# A nanobody against proteasome assembly chaperone 3

A phenylalanine, set in a helix among lysines and aliphatic side chains, was the only aromatic residue at the site studied on proteasome assembly chaperone 3 from Candidatus Lokiarchaeota archaeon. The binder was a nanobody (VHH) of 118 residues. All structures here were computed, and every effect on binding came from calculation rather than experiment.

Target sequence: MKAIIERSKQLDKIKIHISIFTLHKSYLVLISDQETMGIGNVTLGIPPSIEGMKVSAATHQLFGVQQKILSNIIVEKISSFFNAPVLLLLFLKSISDDQEISKPLILFLNEILIDIPKNGNI

Starting nanobody: QVQLVETGGGLVQPGGSLKLSCAASGSTSGISEMGWYRQAPGKQRELVATMFGGEPMISEDSVKGRFTISRDNAKNTVYLQMNSLKPEDTAVYYCNAFVRRPGGTFYWGQGTQVTVSS

Structure prediction before any mutation:
């Protein structure tokens, strides 16, 4: 398991950590507002096409009831960006208003994704 | 394929205003985000503002209250209104778009120079 990104950013009162790991033709993404990573919400993103096979694009909530909308938005974006399956663990404990953090978090994610080469390392 | 073309850059005195435009053409139906980044000489590129699903977001501190982003949905065009310009706003301003189609991708314009000098 190989880490390609480990970034943190202070978003108002909350420090967000994002880590992206490569798996075999897929990715594991960890997002937390805590120094220690937990399970949190677990969501699987599947892009509409994998290795020349047509599949239905989907997001699947596997565990957790909080942050469902945010998790779906994040995993769909990352799976679309990599054109690969993505497993997302979103572990947020200090956030009291999902609406307030979602946009700054998406923008932080965009900064990270823009910096990732899409050439052939996966 | 999406092409982004920026216009409206130029030389302006401190305290002045400029309005940047970014027109998207090509396969524009998949665009879900459009916005502006800037890069000053010797600096890292930074987010200025973006339209996210029709909602404006301003990257903060140094431009808050001075810059406004807007979109003309019919023209697939975003605008950056820049007021009270300062020398530190001098940079190349790039339009950026995220297209959600399979194999989601960021597209960039070629940039427009904004120079603020007395």
């Amino acid at each position: 398991m190989k880490a390609i990104i480990e970034r943190s950013k202070q978003l108002d009162k909350i420090k967000i950590h994002i880590s992206i790991f490569t798996l075999h033709k897929s990715y594991l993404v960890l997002i937390s507002d805590q120094e220690t990573m937990g399970i949190g919400n677990v969501t699987l993103g599947i892009p509409p096409s994998i290795e020349g096979m047509k599949v239905s694009a989907a997001t699947h909530q596997l565990f957790g009831v909080q942050q469902k909308i945010l998790s779906n938005i994040i995993v769909e974006k990352i799976s679309s960006f990599f054109n690969a399956p993505v497993l997302l663990l979103l572990f947020l404990k200090s956030i009291s208003d999902d609406q307030e953090i979602s946009k700054p978090l998406i923008l932080f994610l965009n900064e990270i994704l823009i910096d990732i080469p899409k050439n052939g390392n996966i | 394929q999406v092409q982004l073309v920026e216009t409206g850059g130029g030389l302006v005195q401190p305290g002045g205003s400029l309005k940047l435009s970014c027109a998207a053409s090509g396969s524009t139906s998949g665009i879900s985000e459009m916005g502006w980044y800037r890069q000053a000489p010797g600096k890292q590129r930074e987010l200025v503002a973006t339209m996210f699903g029709g909602e404006p977001m301003i990257s903060e501190d140094s431009v808050k209250g001075r810059f406004t982003i807007s979109r003309d949905n019919a023209k697939n065009t975003v605008y950056l209104q820049m007021n009270s310009l300062k020398p530190e706003d001098t940079a190349v301003y790039y339009c950026n778009a995220f297209v959600r189609r399979p194999g989601g991708t960021f597209y960039w314009g070629q940039g427009t120079q904004v120079t603020v000098s007395s």

Numbering runs sequentially along each chain, without an antibody scheme. Substitutions were always in the binder, and each design was built on and compared with the best design so far.

## The starting interface

The binder began on a helical face of the target. In CDR1, Glu33 formed a salt bridge with target Lys77 and a hydrogen bond with Asn110. In CDR2, Thr50, Phe52, Glu55 and Met57 covered the target's Lys103, Pro104, Ile106 and Leu107, with Glu55 pairing its charge with Lys103.

In CDR3, Phe98 lay against target Lys77, Arg100 paired with Glu76, and both Arg100 and Gly104 made backbone hydrogen bonds to Ser80. Binder Phe106 rested on the target's aromatic Phe81 and on Asn110, Leu113 and Ile114. From the framework, Tyr37 and Trp108 met target Ile114, and Leu47 met Leu107.

## CDR2 and CDR3 on the helical face

Phe52Leu + Phe98Trp appeared to improve predicted binding. In CDR2, Phe52 had touched only target Ile106, whereas leucine also reached Lys103 and Leu107. In CDR3, tryptophan kept the contact with target Lys77 and extended to Phe81. Wider nonpolar coverage probably outweighed the loss of a backbone hydrogen bond to target Ser80 from each of Arg100 and Gly104. Neither substitution could be credited separately, and both were carried forward.

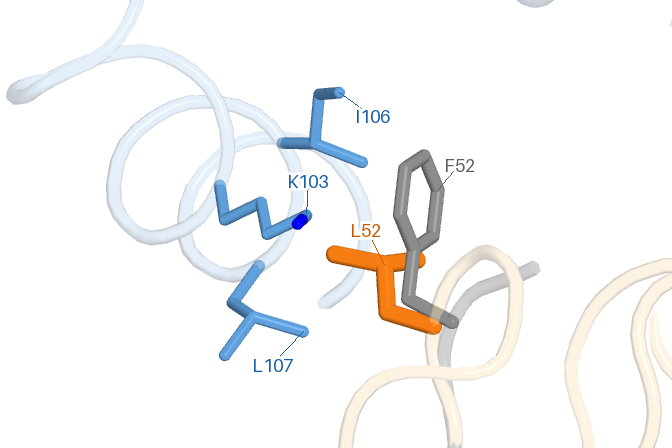
Phe52Leu beside target Lys103, Ile106 and Leu107, with the old side chain in gray, the new one in orange and target residues in blue. Dashes in these pictures mark polar contacts in a single prediction; the text counts only contacts that most of the models share.

The Gly103Arg + Phe106Leu variant was predicted to associate far less readily than the best design so far, and it could not be placed reliably on the target. Gly103 had only grazed target Ser80, Asn83 and Lys118, while Phe106 had covered the patch around Phe81. Arginine may have crowded the CDR3 turn, or leucine may have fitted the patch poorly. The pair was dropped.

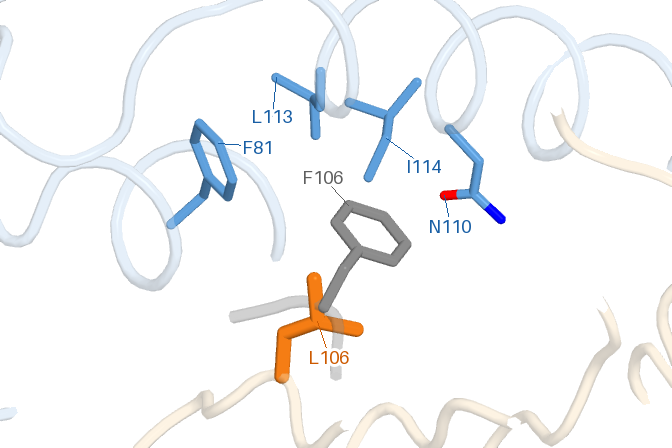
Phe106Leu with target Phe81, Asn110, Leu113 and Ile114.

When the binder took on Phe106Met, its modelled engagement was roughly preserved. Methionine kept only target Ile114 from the patch that phenylalanine had covered, but binder Trp98 picked up Asn110, Leu113 and Ile114. This apparently compensated, even though Pro102 lost target Pro48 and Gly104 lost its hydrogen bond to Lys118. With no clear gain, Phe106 stayed.

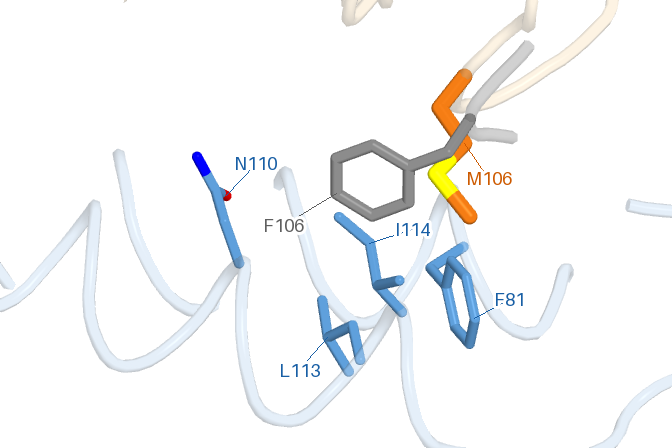
Phe106Met with target Phe81, Asn110, Leu113 and Ile114.

The Trp98Asp + Pro102Trp variant was computed to be a much worse binder, with no dependable model of the complex. Aspartate removed the ring that had lain on target Lys77 and Phe81. Tryptophan put a bulky group where Pro102 had met target Pro48, and it removed proline's restraint on the loop. Either could have been responsible, and neither was kept.

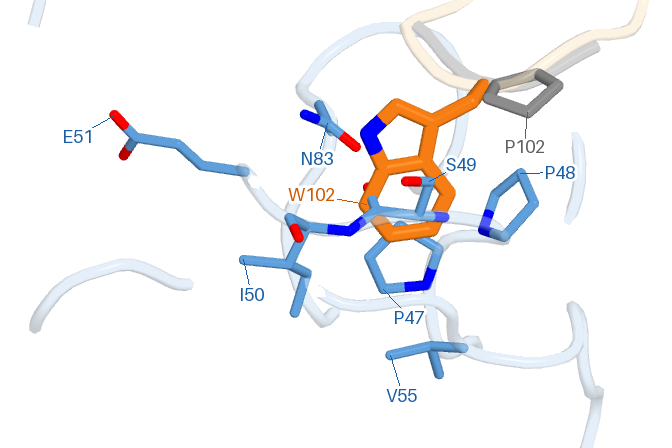
Pro102Trp laid onto the earlier design's pose, near target Pro47, Pro48, Ile50, Val55 and Asn83.

## CDR1, CDR2 and the flanks of CDR3

Glu33Phe seemed to diminish predicted affinity sharply and left the binder's position uncertain. A phenyl ring could supply neither the salt bridge to target Lys77 nor the hydrogen bond to Asn110. This suggested that the spot called for a polar partner, despite the nonpolar residues nearby. Glu33 was retained.

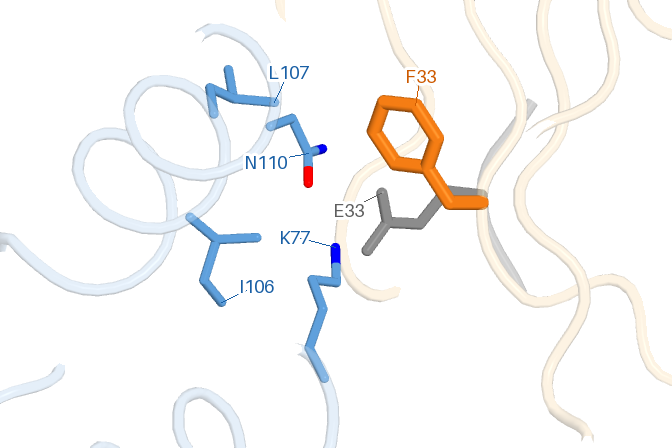
Glu33Phe laid onto the earlier design's pose, with target Lys77, Ile106, Leu107 and Asn110.

The binder with Leu52Asp was a far weaker predicted hit than the best design so far, and no trustworthy pose emerged. Leucine had nestled against target Lys103, Ile106 and Leu107. The lysine might look like a partner for an acid, but it already paired with binder Glu55. Burying a carboxylate against the aliphatic side chains was probably costly, and the substitution was discarded.

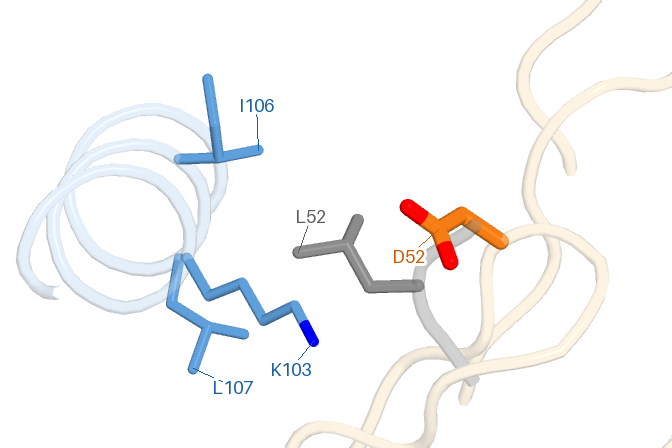
Leu52Asp with target Lys103, Ile106 and Leu107.

Gly104Ala + Phe106Asn appeared to impair modelled binding. Gly104 had made backbone hydrogen bonds with target Ser80 and Lys118, whereas alanine held no lasting contact. Asparagine merely brushed target Phe81 and gave up the rest of the patch. Binder Trp98 again spread onto Asn110, Leu113 and Ile114, but this time that was evidently not enough. The loss could not be assigned to one substitution, and both were left behind.

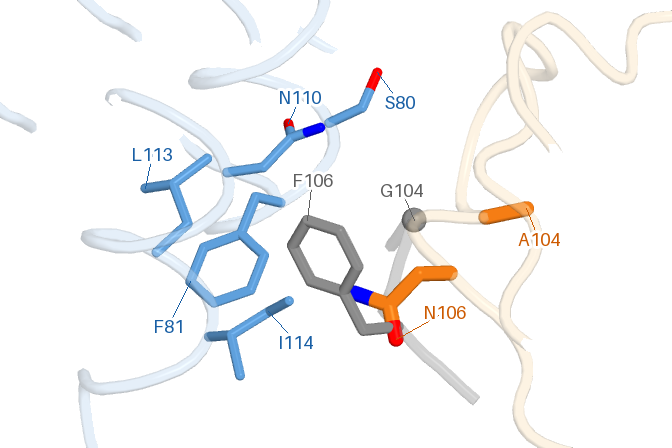
Phe106Asn + Gly104Ala with target Ser80, Phe81, Asn110, Leu113 and Ile114.

The Leu52Asn variant was expected to associate much less readily, and its placement was unreliable. Asparagine is close to leucine in size and carries no charge, yet it failed as aspartate had. The likely problem was therefore polarity itself, against target Ile106, Leu107 and the hydrocarbon stem of Lys103. Leu52 remained.

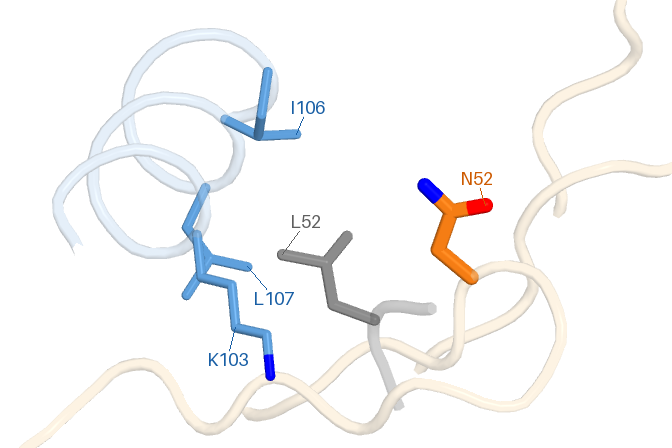
Leu52Asn with target Lys103, Ile106 and Leu107.

When the binder took on Trp98Glu, its predicted engagement was severely impaired, and no credible complex was found. Glutamate could in principle have paired with target Lys77, but binder Glu33 already did so. Trading the indole ring for another acid presumably left Phe81 and the lysine's stem uncovered, so the design was set aside.

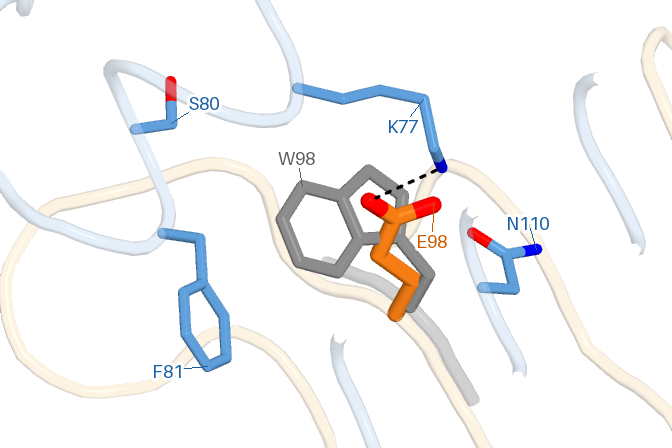
Trp98Glu with target Lys77, Ser80, Phe81 and Asn110.

The Thr50Leu variant was a worse binder in the model than the best design so far. Leucine touched target Leu107 just as threonine had, but its CDR2 neighbor Leu52 lost contact with Lys103 and Leu107. The larger side chain seemed to displace useful packing without adding any of its own. Thr50 was kept.

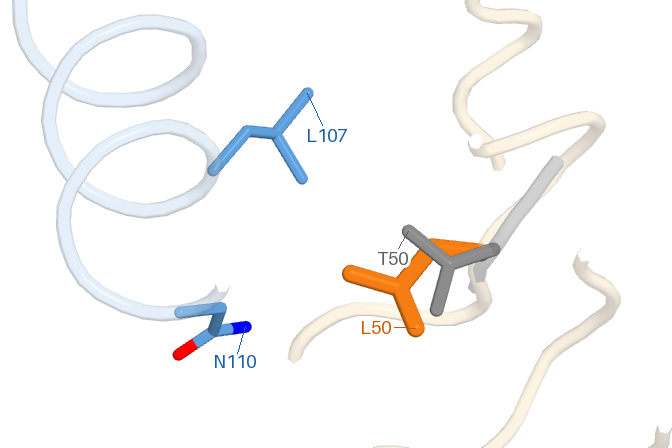
Thr50Leu with target Leu107 and Asn110.

Trp98Asn seemed to cut predicted affinity drastically, leaving no well-defined pose. A neutral amide did not rescue the position where glutamate had failed, so charge alone was an unlikely explanation. More plausibly, both lacked the broad ring that tryptophan laid across target Lys77 and Phe81. Trp98 stayed in place.

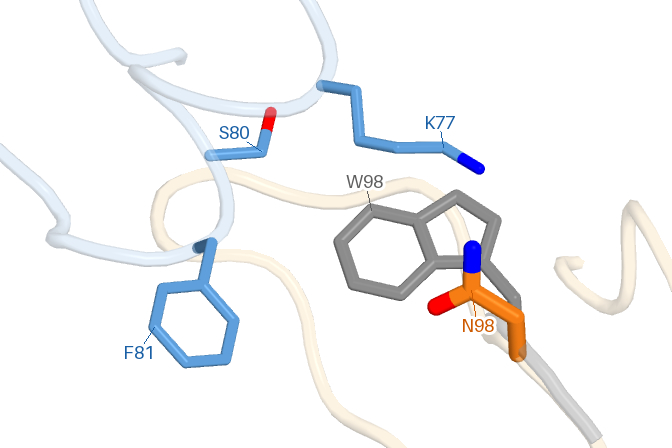
Trp98Asn laid onto the earlier design's pose, with target Lys77, Ser80 and Phe81.

## The CDR3 loop and CDR1

The binder with Thr105Arg was a stronger predicted hit than the best design so far. Threonine had only skimmed target Lys118, and arginine made similarly faint contact with Lys118 and Asn121. Meanwhile, binder Pro102 lost target Pro48, and Gly104 lost its hydrogen bond to Lys118. These contacts did not explain the gain. Arg105 was carried forward.

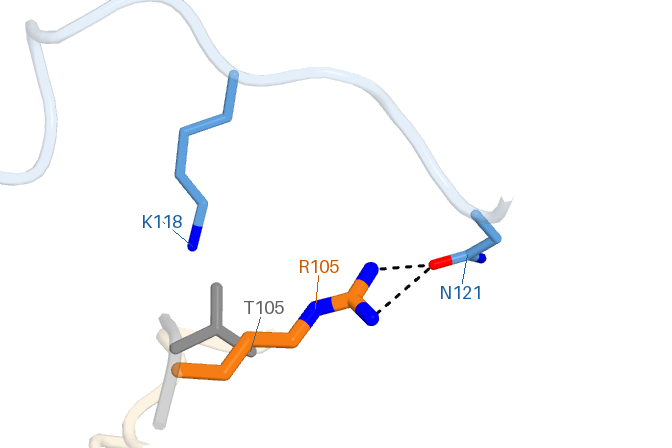
Thr105Arg with target Lys118 and Asn121.

Arg101Phe appeared to improve computed binding. Arg101 had made no persistent contact, whereas phenylalanine settled against Lys54, Val55 and Ser56 in a target loop. Its neighbors joined in: binder Arg100 now lay against target Ser56 and hydrogen-bonded to it, and Pro102 met Gly52. An uncharged ring probably suited the valine and the lysine's stem better than a positive side chain had, extending the interface beyond the helices. This became the best design so far.

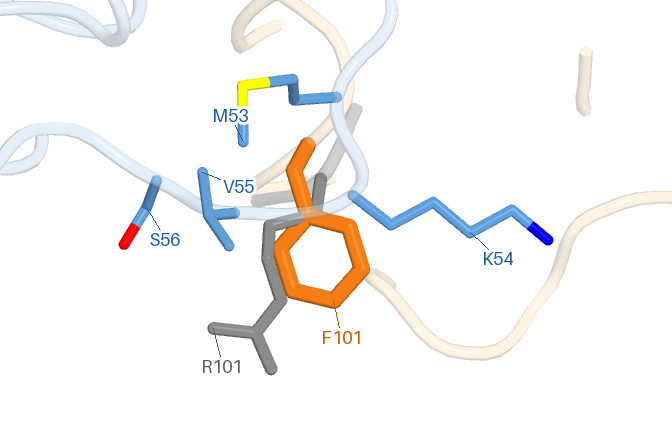
Arg101Phe with target Met53, Lys54, Val55 and Ser56.

The Glu33Tyr + Phe101Pro variant was predicted to associate far less readily, and the model could not settle on a pose. Tyrosine can form hydrogen bonds, but it could not replace glutamate's charge opposite target Lys77. Proline removed the ring from target Lys54, Val55 and Ser56 and may also have bent CDR3. Their separate effects were unknown, and the pair was rejected.

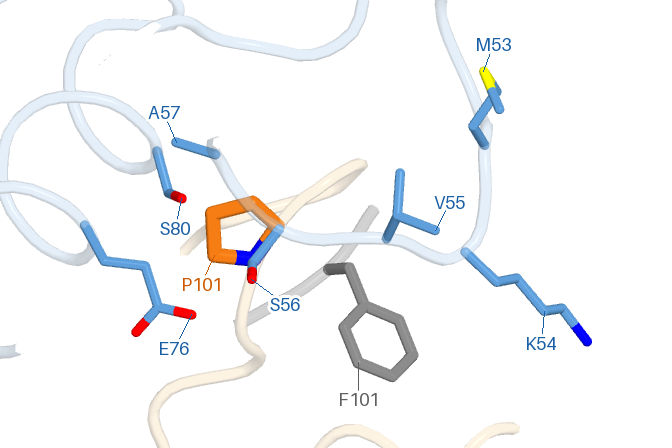
Phe101Pro laid onto the earlier design's pose, with target Met53 through Ala57, Glu76 and Ser80.

When the binder took on Trp98Tyr + Phe106Ile, its expected engagement fell steeply, with no convincing placement on the target. Both original side chains had touched target Phe81, and Trp98 had earlier spread out when methionine or asparagine replaced Phe106. The smaller tyrosine may have been unable to do the same for isoleucine, although neither substitution was tested alone. Neither was adopted.

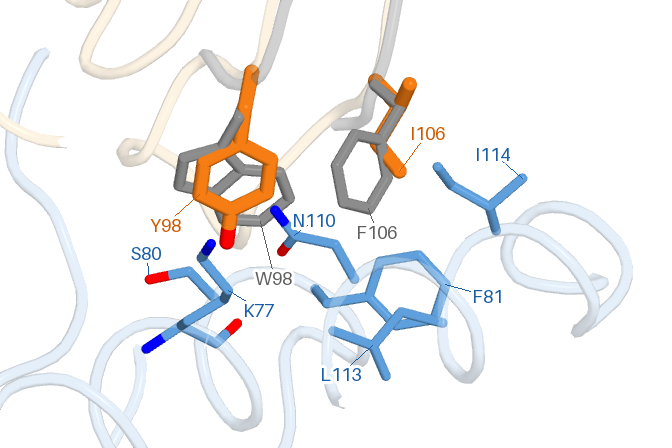
Phe106Ile + Trp98Tyr laid onto the earlier design's pose, with target Lys77, Ser80, Phe81, Asn110, Leu113 and Ile114.

The Glu33Pro + Phe101Gly variant was modelled as a much worse binder, and its pose remained unresolved. Proline could not reproduce the polar links to target Lys77 and Asn110, and glycine offered no side chain to the loop around Val55. Losing Glu33 might have been enough, as it had been with phenylalanine, so the share due to glycine was unclear. Both were dropped.

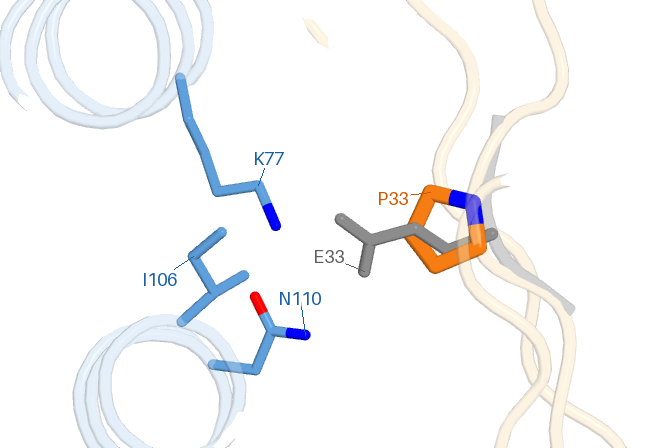
Glu33Pro laid onto the earlier design's pose, with target Lys77, Ile106 and Asn110.

## The whole interface

The best design overall carried Phe52Leu + Phe98Trp + Arg101Phe + Thr105Arg. It was predicted to bind far better than the starting nanobody, and its interface was modelled with confidence.

Final nanobody: QVQLVETGGGLVQPGGSLKLSCAASGSTSGISEMGWYRQAPGKQRELVATMLGGEPMISEDSVKGRFTISRDNAKNTVYLQMNSLKPEDTAVYYCNAWVRFPGGRFYWGQGTQVTVSS

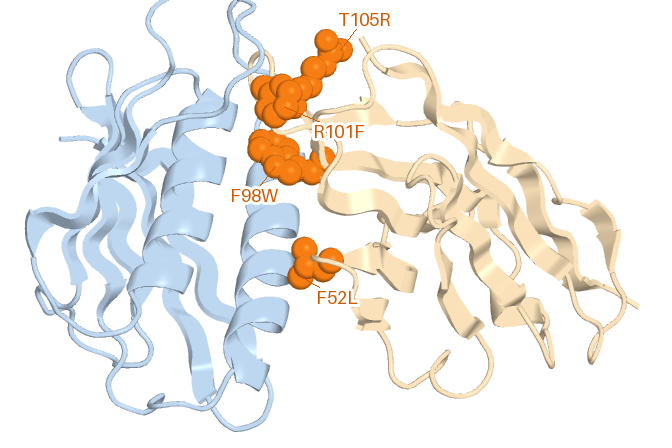
The final complex, with the target in pale blue, the binder in pale orange and the side chains that differ from the start as orange spheres.

The predictions favored a largely nonpolar interface anchored by an acid at binder position 33, facing target Lys77 and Asn110. They favored a hydrophobic side chain such as leucine at position 52, against target Lys103, Ile106 and Leu107, and threonine over the bulkier leucine at position 50. Around target Phe81 they favored a large aromatic at position 98 and phenylalanine at 106, where methionine was tolerated alongside Trp98. Phenylalanine at 101 added the target loop from Lys54 to Ser56, while arginine at 105 helped for reasons that remained unclear.

The salt bridges from binder Glu55 and Arg100 and the framework contacts with target Leu107 and Ile114 persisted, but those binder positions were never varied. The predictions argued most clearly against removing Glu33 and against putting acids or amides at positions 52 and 98, where the neighboring target lysines seemed to serve as packing surfaces.